Side-chain changes in a minibinder designed against uridine kinase

The target was uridine kinase from Bacillaceae.

Target sequence: METIIRDIVHQREKNKPFIIGIDGLGGAGKTTCAKCLQHALISKGMKVVLLHMDDFIHPKRIRYNHEKADWHCYYYLQWRYDYILKNILKPIQLGEEIHCTVEIYDKFQDNYFLKQLDIDNQTILIIEGVFIQRPLLRDYFHYVIYLHVSKEKRLKRVLKRDTYIGDWSMILEKYENRYFPAEDIYVSQCCPDEKADYVVGKV

Starting minibinder sequence: MTNEEKLKRLGEIFKFYIENDDLSEEERKAIEEEAKELGKQLNGNVTKASERLMRLYARLMRHLFGIDIDLSKLKVVDD

A model of the two together, with the target as the first chain:
Amino acid sequence: METIIRDIVHQREKNKPFIIGIDGLGGAGKTTCAKCLQHALISKGMKVVLLHMDDFIHPKRIRYNHEKADWHCYYYLQWRYDYILKNILKPIQLGEEIHCTVEIYDKFQDNYFLKQLDIDNQTILIIEGVFIQRPLLRDYFHYVIYLHVSKEKRLKRVLKRDTYIGDWSMILEKYENRYFPAEDIYVSQCCPDEKADYVVGKV
Amino acid sequence: MTNEEKLKRLGEIFKFYIENDDLSEEERKAIEEEAKELGKQLNGNVTKASERLMRLYARLMRHLFGIDIDLSKLKVVDD
Repeated sequence: METIIRDIVHQREKNKPFIIGIDGLGGAGKTTCAKCLQHALISKGMKVVLLHMDDFIHPKRIRYNHEKADWHCYYYLQWRYDYILKNILKPIQLGEEIHCTVEIYDKFQDNYFLKQLDIDNQTILIIEGVFIQRPLLRDYFHYVIYLHVSKEKRLKRVLKRDTYIGDWSMILEKYENRYFPAEDIYVSQCCPDEKADYVVGKV
Repeated sequence: MTNEEKLKRLGEIFKFYIENDDLSEEERKAIEEEAKELGKQLNGNVTKASERLMRLYARLMRHLFGIDIDLSKLKVVDD
């Protein structure tokens, strides 16, 4: 944690608005890590905004396309990348401030509600999510942390967490068909542990 | 042990493993070893319900421990 904070403070002094990516496979603990980092930075007097990639997903009719394999839907049809790029990442890359409303996914209605987003040149933006080091996104992040957690440990966590899916057999079937194959493609093609600025859990 | 006794013990092992976050490396390896030995001993005549449960536990062993259990020797029989 202190090494990460030191790196951020050093690089930020030379930069415009600063974007931190927290990457990891499903069940790696990204949300907890992001909240801890946000708290630590706020305690040092910094202005921090936290965004979750899962707030920017397509509705179910797109994410669960019956004409495609489940993993294909997850890897290619899950996230509104054009929306995130247009409204958040590209403006920040150009040094612009953000003062707009953005659509946040409402999982209960399978629709969106509007949320005010304010990012000025003093703001540290943390974005946590899966697959954030894909080529279309990676270069927008000024600093990326990768949470390297074994499949064993991640699966153990999700077997307790994802009971909304059903029993262990139903959870495993969804992970085997949807999440694990997409994660394997991501690791193979994007090498997130090699491209990240800091890797947690790899020693 | 009967197949039913082995399946009961495997269920207890997986429940304990999944519900406990603070296992030592020694405890984790002991659990893995017991699960592996029980899985190797699954053979013979089984009901459809027992076969489904054995396949679930084989999938759990593969994903959690990296262990492949050979279930090709099972014979599904009527009760």

All structures and binding outcomes described here were predicted by computer, and none was measured.

The first candidate, Y17M/L64F, was predicted to render the binder less potent than the starting design, which served as the template. Binder Tyr17 had packed against target Glu152 and Lys156 and hydrogen-bonded to both, whereas methionine kept only the packing on Lys156. Binder Phe64 reached further than leucine, adding Lys156 and Leu159 to its contacts with Glu152 and Leu155. The losses around position 17 may have outweighed this gain. (Throughout, residues numbered above 150 belong to the target and the rest to the binder.)

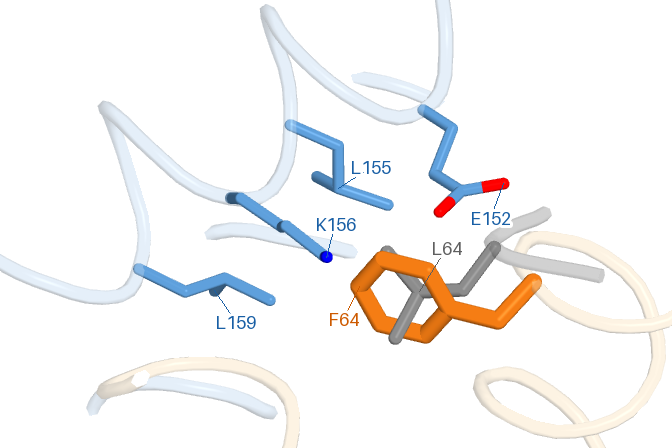
L64F beside target Glu152, Leu155, Lys156 and Leu159, with the old side chain in gray, the new one in orange and target residues in blue. Only one of the repeated predictions is pictured each time, with dashes for its possible hydrogen bonds; some don't hold up in repeat predictions, and the text doesn't count them.

Following R59I/H63I, the modeled complex showed impaired binding. Both original residues, on the binder's third helix, had engaged target Glu176, Arg59 through a salt bridge and His63 through a hydrogen bond. The isoleucines still packed against the target but could form neither bond, which probably left this carboxylate poorly satisfied.

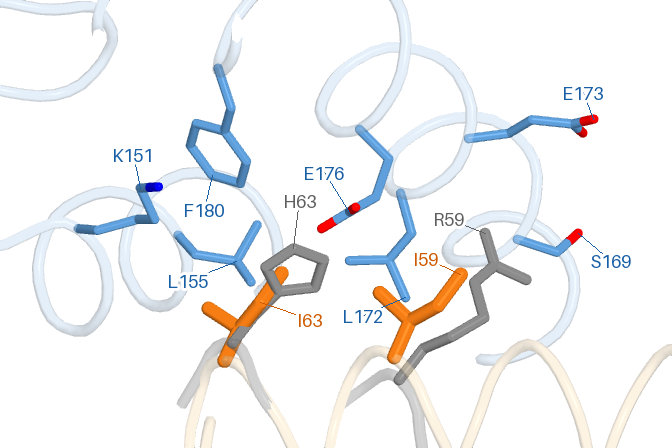
R59I/H63I with target Lys151, Leu155, Leu172, Glu176 and Phe180.

What was modeled next was I18Y/H63S, and it appeared to impair binding severely. No reliable bound arrangement emerged, so the new contacts were unknown. In the template, Ile18 lay against target Leu159, Lys160 and Trp168, and His63 against Leu155, Glu176 and Phe180. Tyrosine may have been too bulky for the first site, or serine too short for the second.

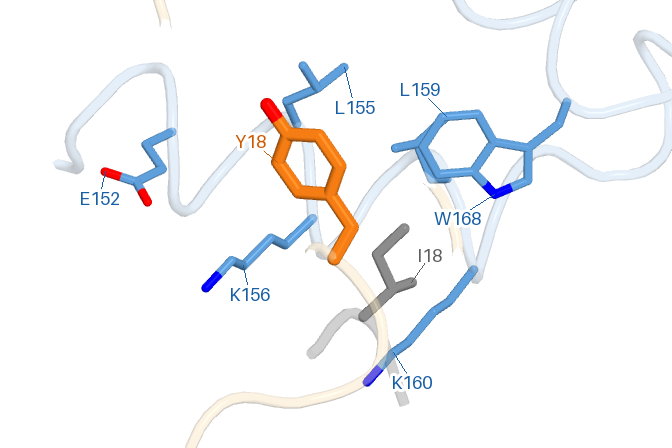
I18Y with target Leu159, Lys160, Trp168 and neighboring residues.

Introduced into the template, Y17E/L64K was a large setback for predicted binding, and the binder could not be placed with confidence. Glutamate would have brought a like charge near target Glu152, while lysine would have put a charge against nonpolar Leu155. Either could plausibly have disrupted the site.

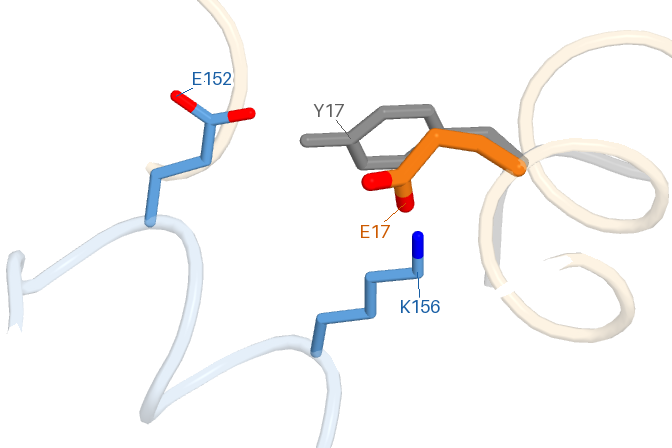
Y17E laid onto the template's pose, beside target Glu152 and Lys156.

The candidate I18E/D21N was expected to make the binder far less potent, and it too lacked a dependable binding mode. Glutamate replaced a hydrophobic side chain that had rested on target Leu159 and Trp168, and neutral asparagine could not reproduce the salt bridge from binder Asp21 to Lys160. The cost of burying a charge was a possible cause, although the two changes could not be separated.

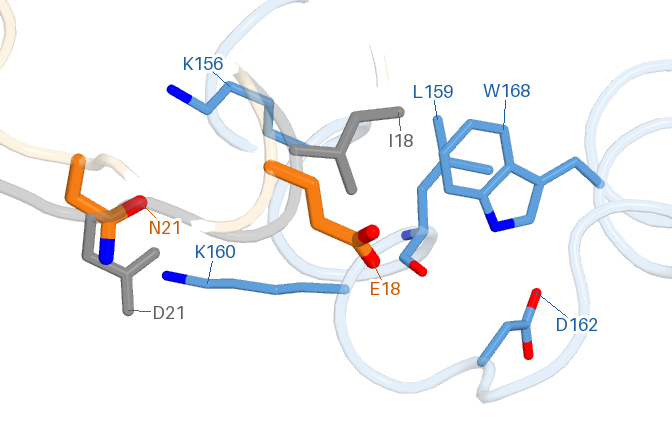
I18E/D21N with target Lys156, Leu159, Lys160, Asp162 and Trp168.

After L56H/R59V, the complex showed greatly impaired binding in the model. His56 stayed against target Ser169 but gave up leucine's packing on Trp168. Val59 only grazed Leu172 and Glu176, where arginine had provided packing and a salt bridge, respectively. The third helix thus appeared to lose both hydrophobic and electrostatic support.

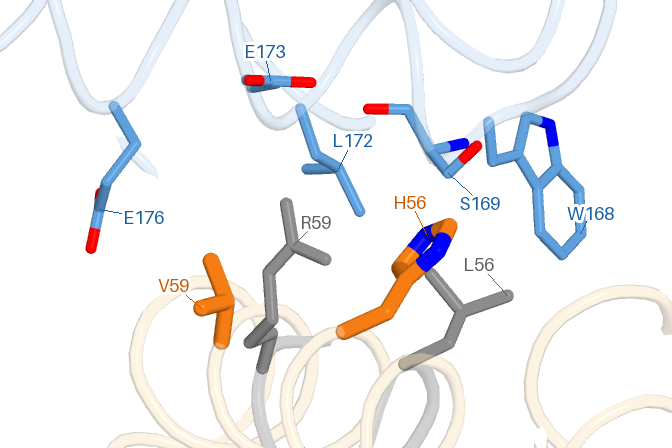
L56H/R59V with target Trp168, Ser169, Leu172, Glu173 and Glu176.

When S50G/L64F was modeled, it appeared to enhance binding, and this candidate became the template. Phe64 again spread across target Glu152, Leu155, Lys156 and Leu159, this time with binder Tyr17 retained. Arg59 gained a hydrogen bond to Ser169, and His63 lost one to Lys151. Position 50 made no lasting target contact as either residue. The broad aromatic ring was therefore the likelier source of the gain, though an indirect effect of glycine could not be excluded.

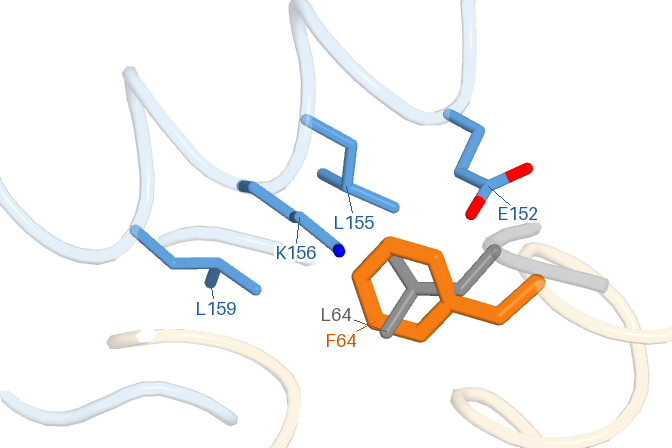
L64F with target Glu152, Leu155, Lys156 and Leu159.

In this new template, Y17H/R28K was a setback for predicted binding. His17 preserved the hydrogen bonds of tyrosine, but its smaller ring no longer packed on target Glu152. On the binder's second helix, Lys28 failed to maintain arginine's salt bridge to the same glutamate, and the Asp21–Lys160 salt bridge also disappeared. Hydrogen bonding from position 17 was apparently not enough to offset these losses.

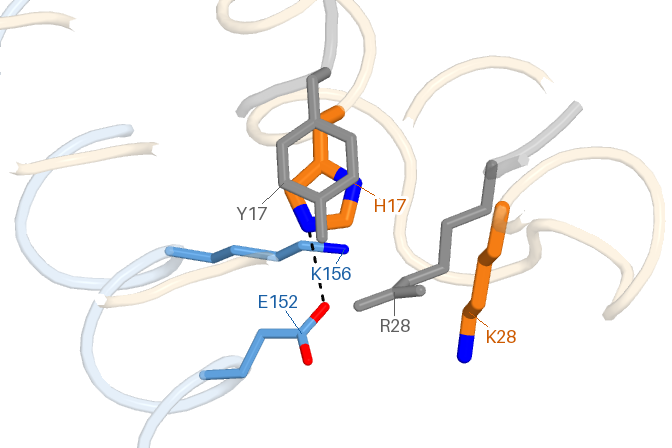
Y17H/R28K with target Glu152 and Lys156.

The pair F14L/L60M was predicted to leave the binder less potent than the template. Position 14 made only marginal contact with target Trp168 as either residue. Leu60 had packed on both Trp168 and Leu172, whereas methionine retained only Trp168, suggesting that branched leucine fitted this hydrophobic surface better.

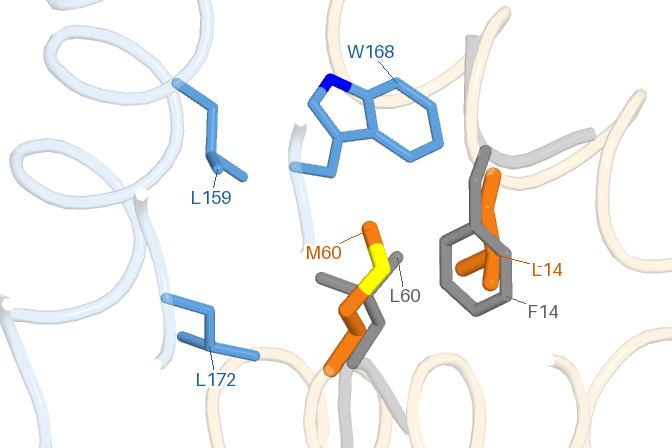
F14L/L60M with target Leu159, Trp168 and Leu172.

Following L56F/F64I, computed binding was impaired. Phe56 added target Leu172 to the contacts leucine had made, but nearby binder Leu60 lost both Trp168 and Leu172, perhaps displaced by the ring. Ile64 touched only Glu152, relinquishing Leu155, Lys156 and Leu159. Extra bulk at position 56 did not seem to compensate for the packing lost along the helix.

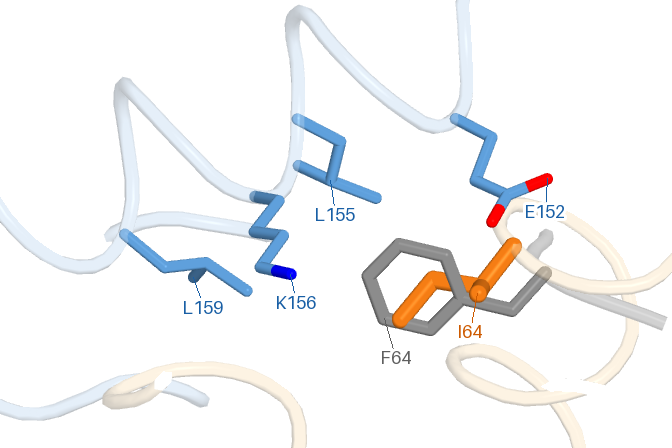
F64I with target Glu152, Leu155, Lys156 and Leu159.

The next candidate modeled, F14L/F64M, appeared to impair binding. Leu14 again scarcely reached target Trp168, and Met64 kept only Leu155 among the partners of phenylalanine. A flexible hydrophobic chain seemed a poor substitute for the flat ring, although F14L may also have contributed.

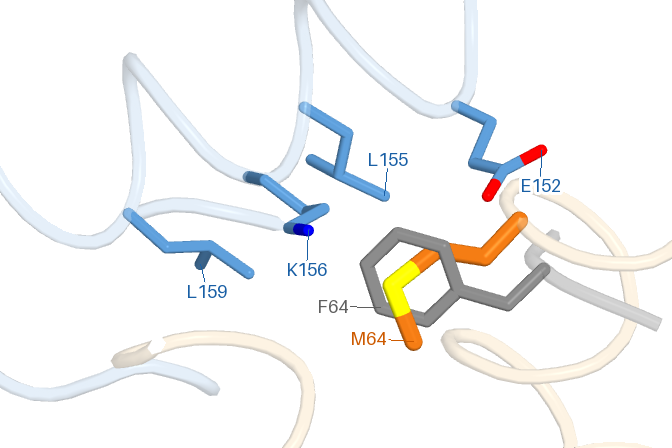
F64M with target Glu152, Leu155, Lys156 and Leu159.

Introduced into the binder, Y17W/G39A was a predicted improvement and was carried forward. Trp17 lost the hydrogen bond to target Glu152 but preserved the packing on Glu152 and Lys156 and the backbone hydrogen bond to Lys156. Binder Ile18 gained contact with Lys156, while Arg28 came near its like charge. Together with the methionine, glutamate and histidine candidates, this suggested that a large aromatic surface mattered more at position 17 than a side-chain hydrogen bond. Ala39 had no steady target contact but may have helped by stabilizing the second helix.

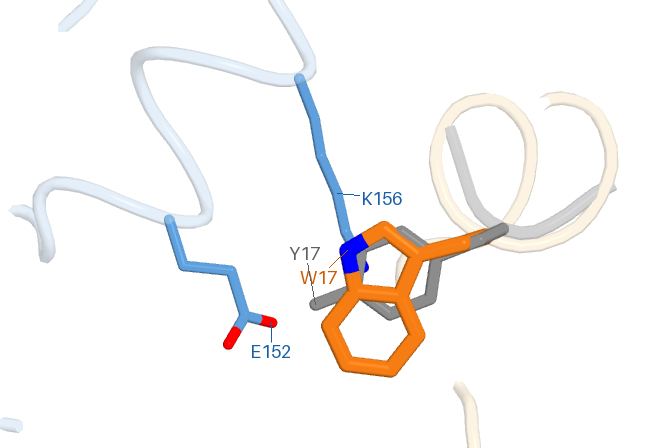
Y17W with target Glu152 and Lys156.

Relative to this template, I18L/D21E was expected to render the binder less potent. Leu18 kept most of isoleucine's contacts but exchanged packing on target Lys160 for a backbone hydrogen bond. In the adjoining loop, Glu21 formed a salt bridge with Arg157 in place of aspartate's bridge to Lys160. The looser hold on Lys160 may have explained the decline.

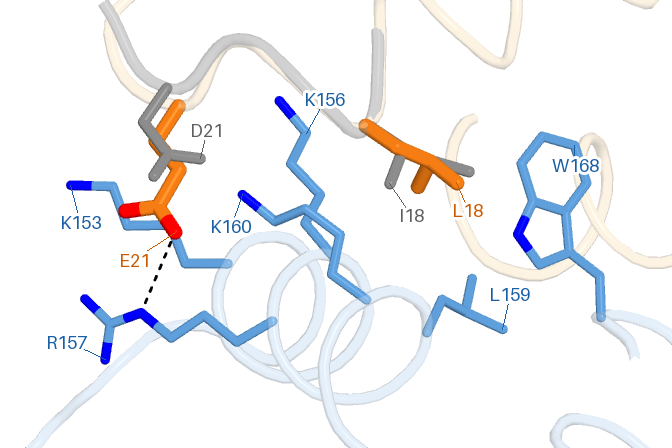
I18L/D21E with target Lys156, Arg157, Leu159, Lys160 and Trp168.

Following D21E/L53E, the complex showed improved predicted binding, and the candidate became the template. With Ile18 in place, Glu21 packed on target Arg157 and formed salt bridges with both Arg157 and Lys160. Its extra methylene presumably let it span the two basic residues, although the preceding candidate showed that this depended on context. Position 53 had no persistent target contact before or after, so the contacts did not explain any contribution from L53E.

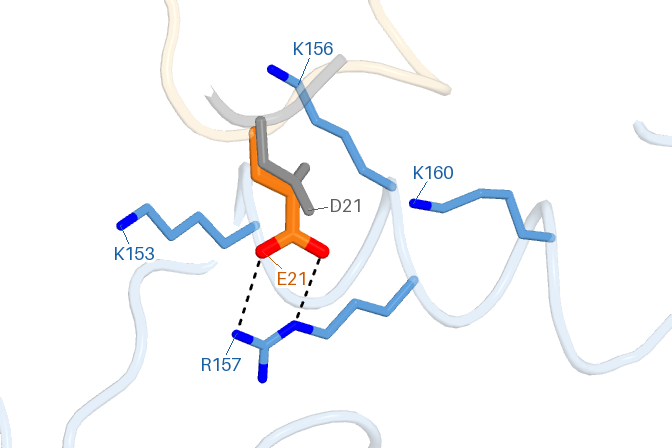
D21E with target Lys153, Lys156, Arg157 and Lys160.

Modeling of L56I/F64T indicated impaired binding. Ile56 kept leucine's contacts with target Trp168 and Ser169, but small, polar Thr64 reached only Glu152. Binder Trp17 picked up Leu155 and Leu159 and a hydrogen bond to Glu152, while the Glu21–Lys160 and Arg59–Glu173 salt bridges were lost. Tryptophan seemed to fill some of the vacated space without making up for the phenylalanine.

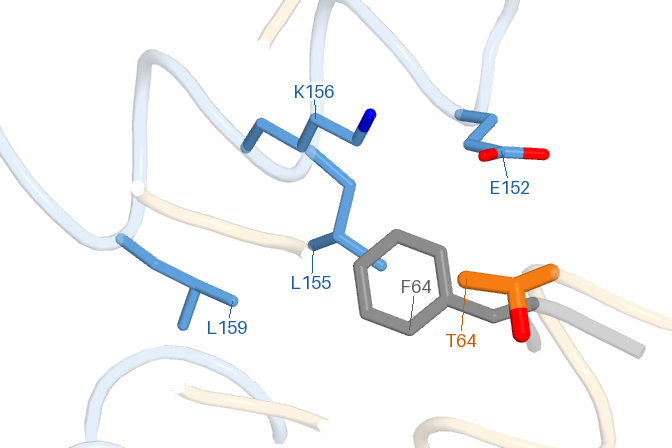
F64T with target Glu152, Leu155, Lys156 and Leu159.

The best design overall therefore carried Y17W/D21E/G39A/S50G/L53E/L64F. It had a confidently modeled interface and was predicted to bind far better than the starting design.

Final minibinder sequence: MTNEEKLKRLGEIFKFWIENEDLSEEERKAIEEEAKELAKQLNGNVTKAGEREMRLYARLMRHFFGIDIDLSKLKVVDD

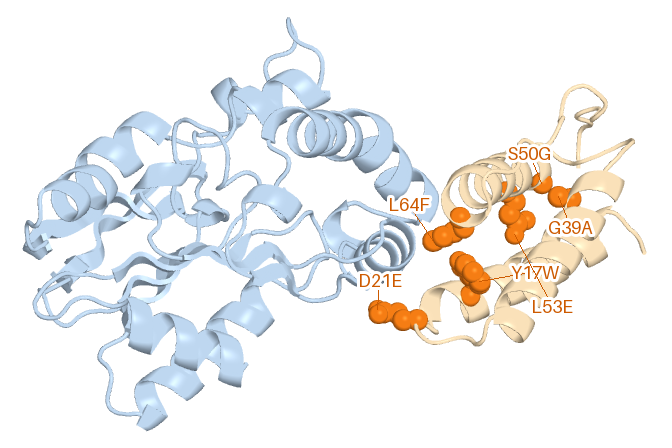
The whole final complex, with the target in pale blue, the binder in pale orange and side chains that differ from the start as orange spheres.

Because the changes were made in pairs, preferences at individual positions remained inferences. On the target's helical face, the predictions favored large aromatic residues at binder positions 17 and 64: tryptophan against Glu152 and Lys156, and phenylalanine extending to Leu155 and Leu159. They favored branched aliphatic residues around target Trp168, with Ile18 also covering Leu159 and Lys160, Leu56 beside Ser169 and Leu60 reaching Leu172.

Around this packing, the predictions favored complementary polar groups. Binder Glu21 paired with target Arg157 and Lys160, Arg28 with Glu152, and Arg59 with Glu173 and Glu176. His63 hydrogen-bonded to Glu176 while packing on Leu155 and Phe180, and Arg62, which was never varied, also paired with Glu176. The modeled outcomes argued against charges at positions 17, 18 and 64, smaller side chains in place of the rings at 17 and 64, and removal of the binder's polar partners for Glu176.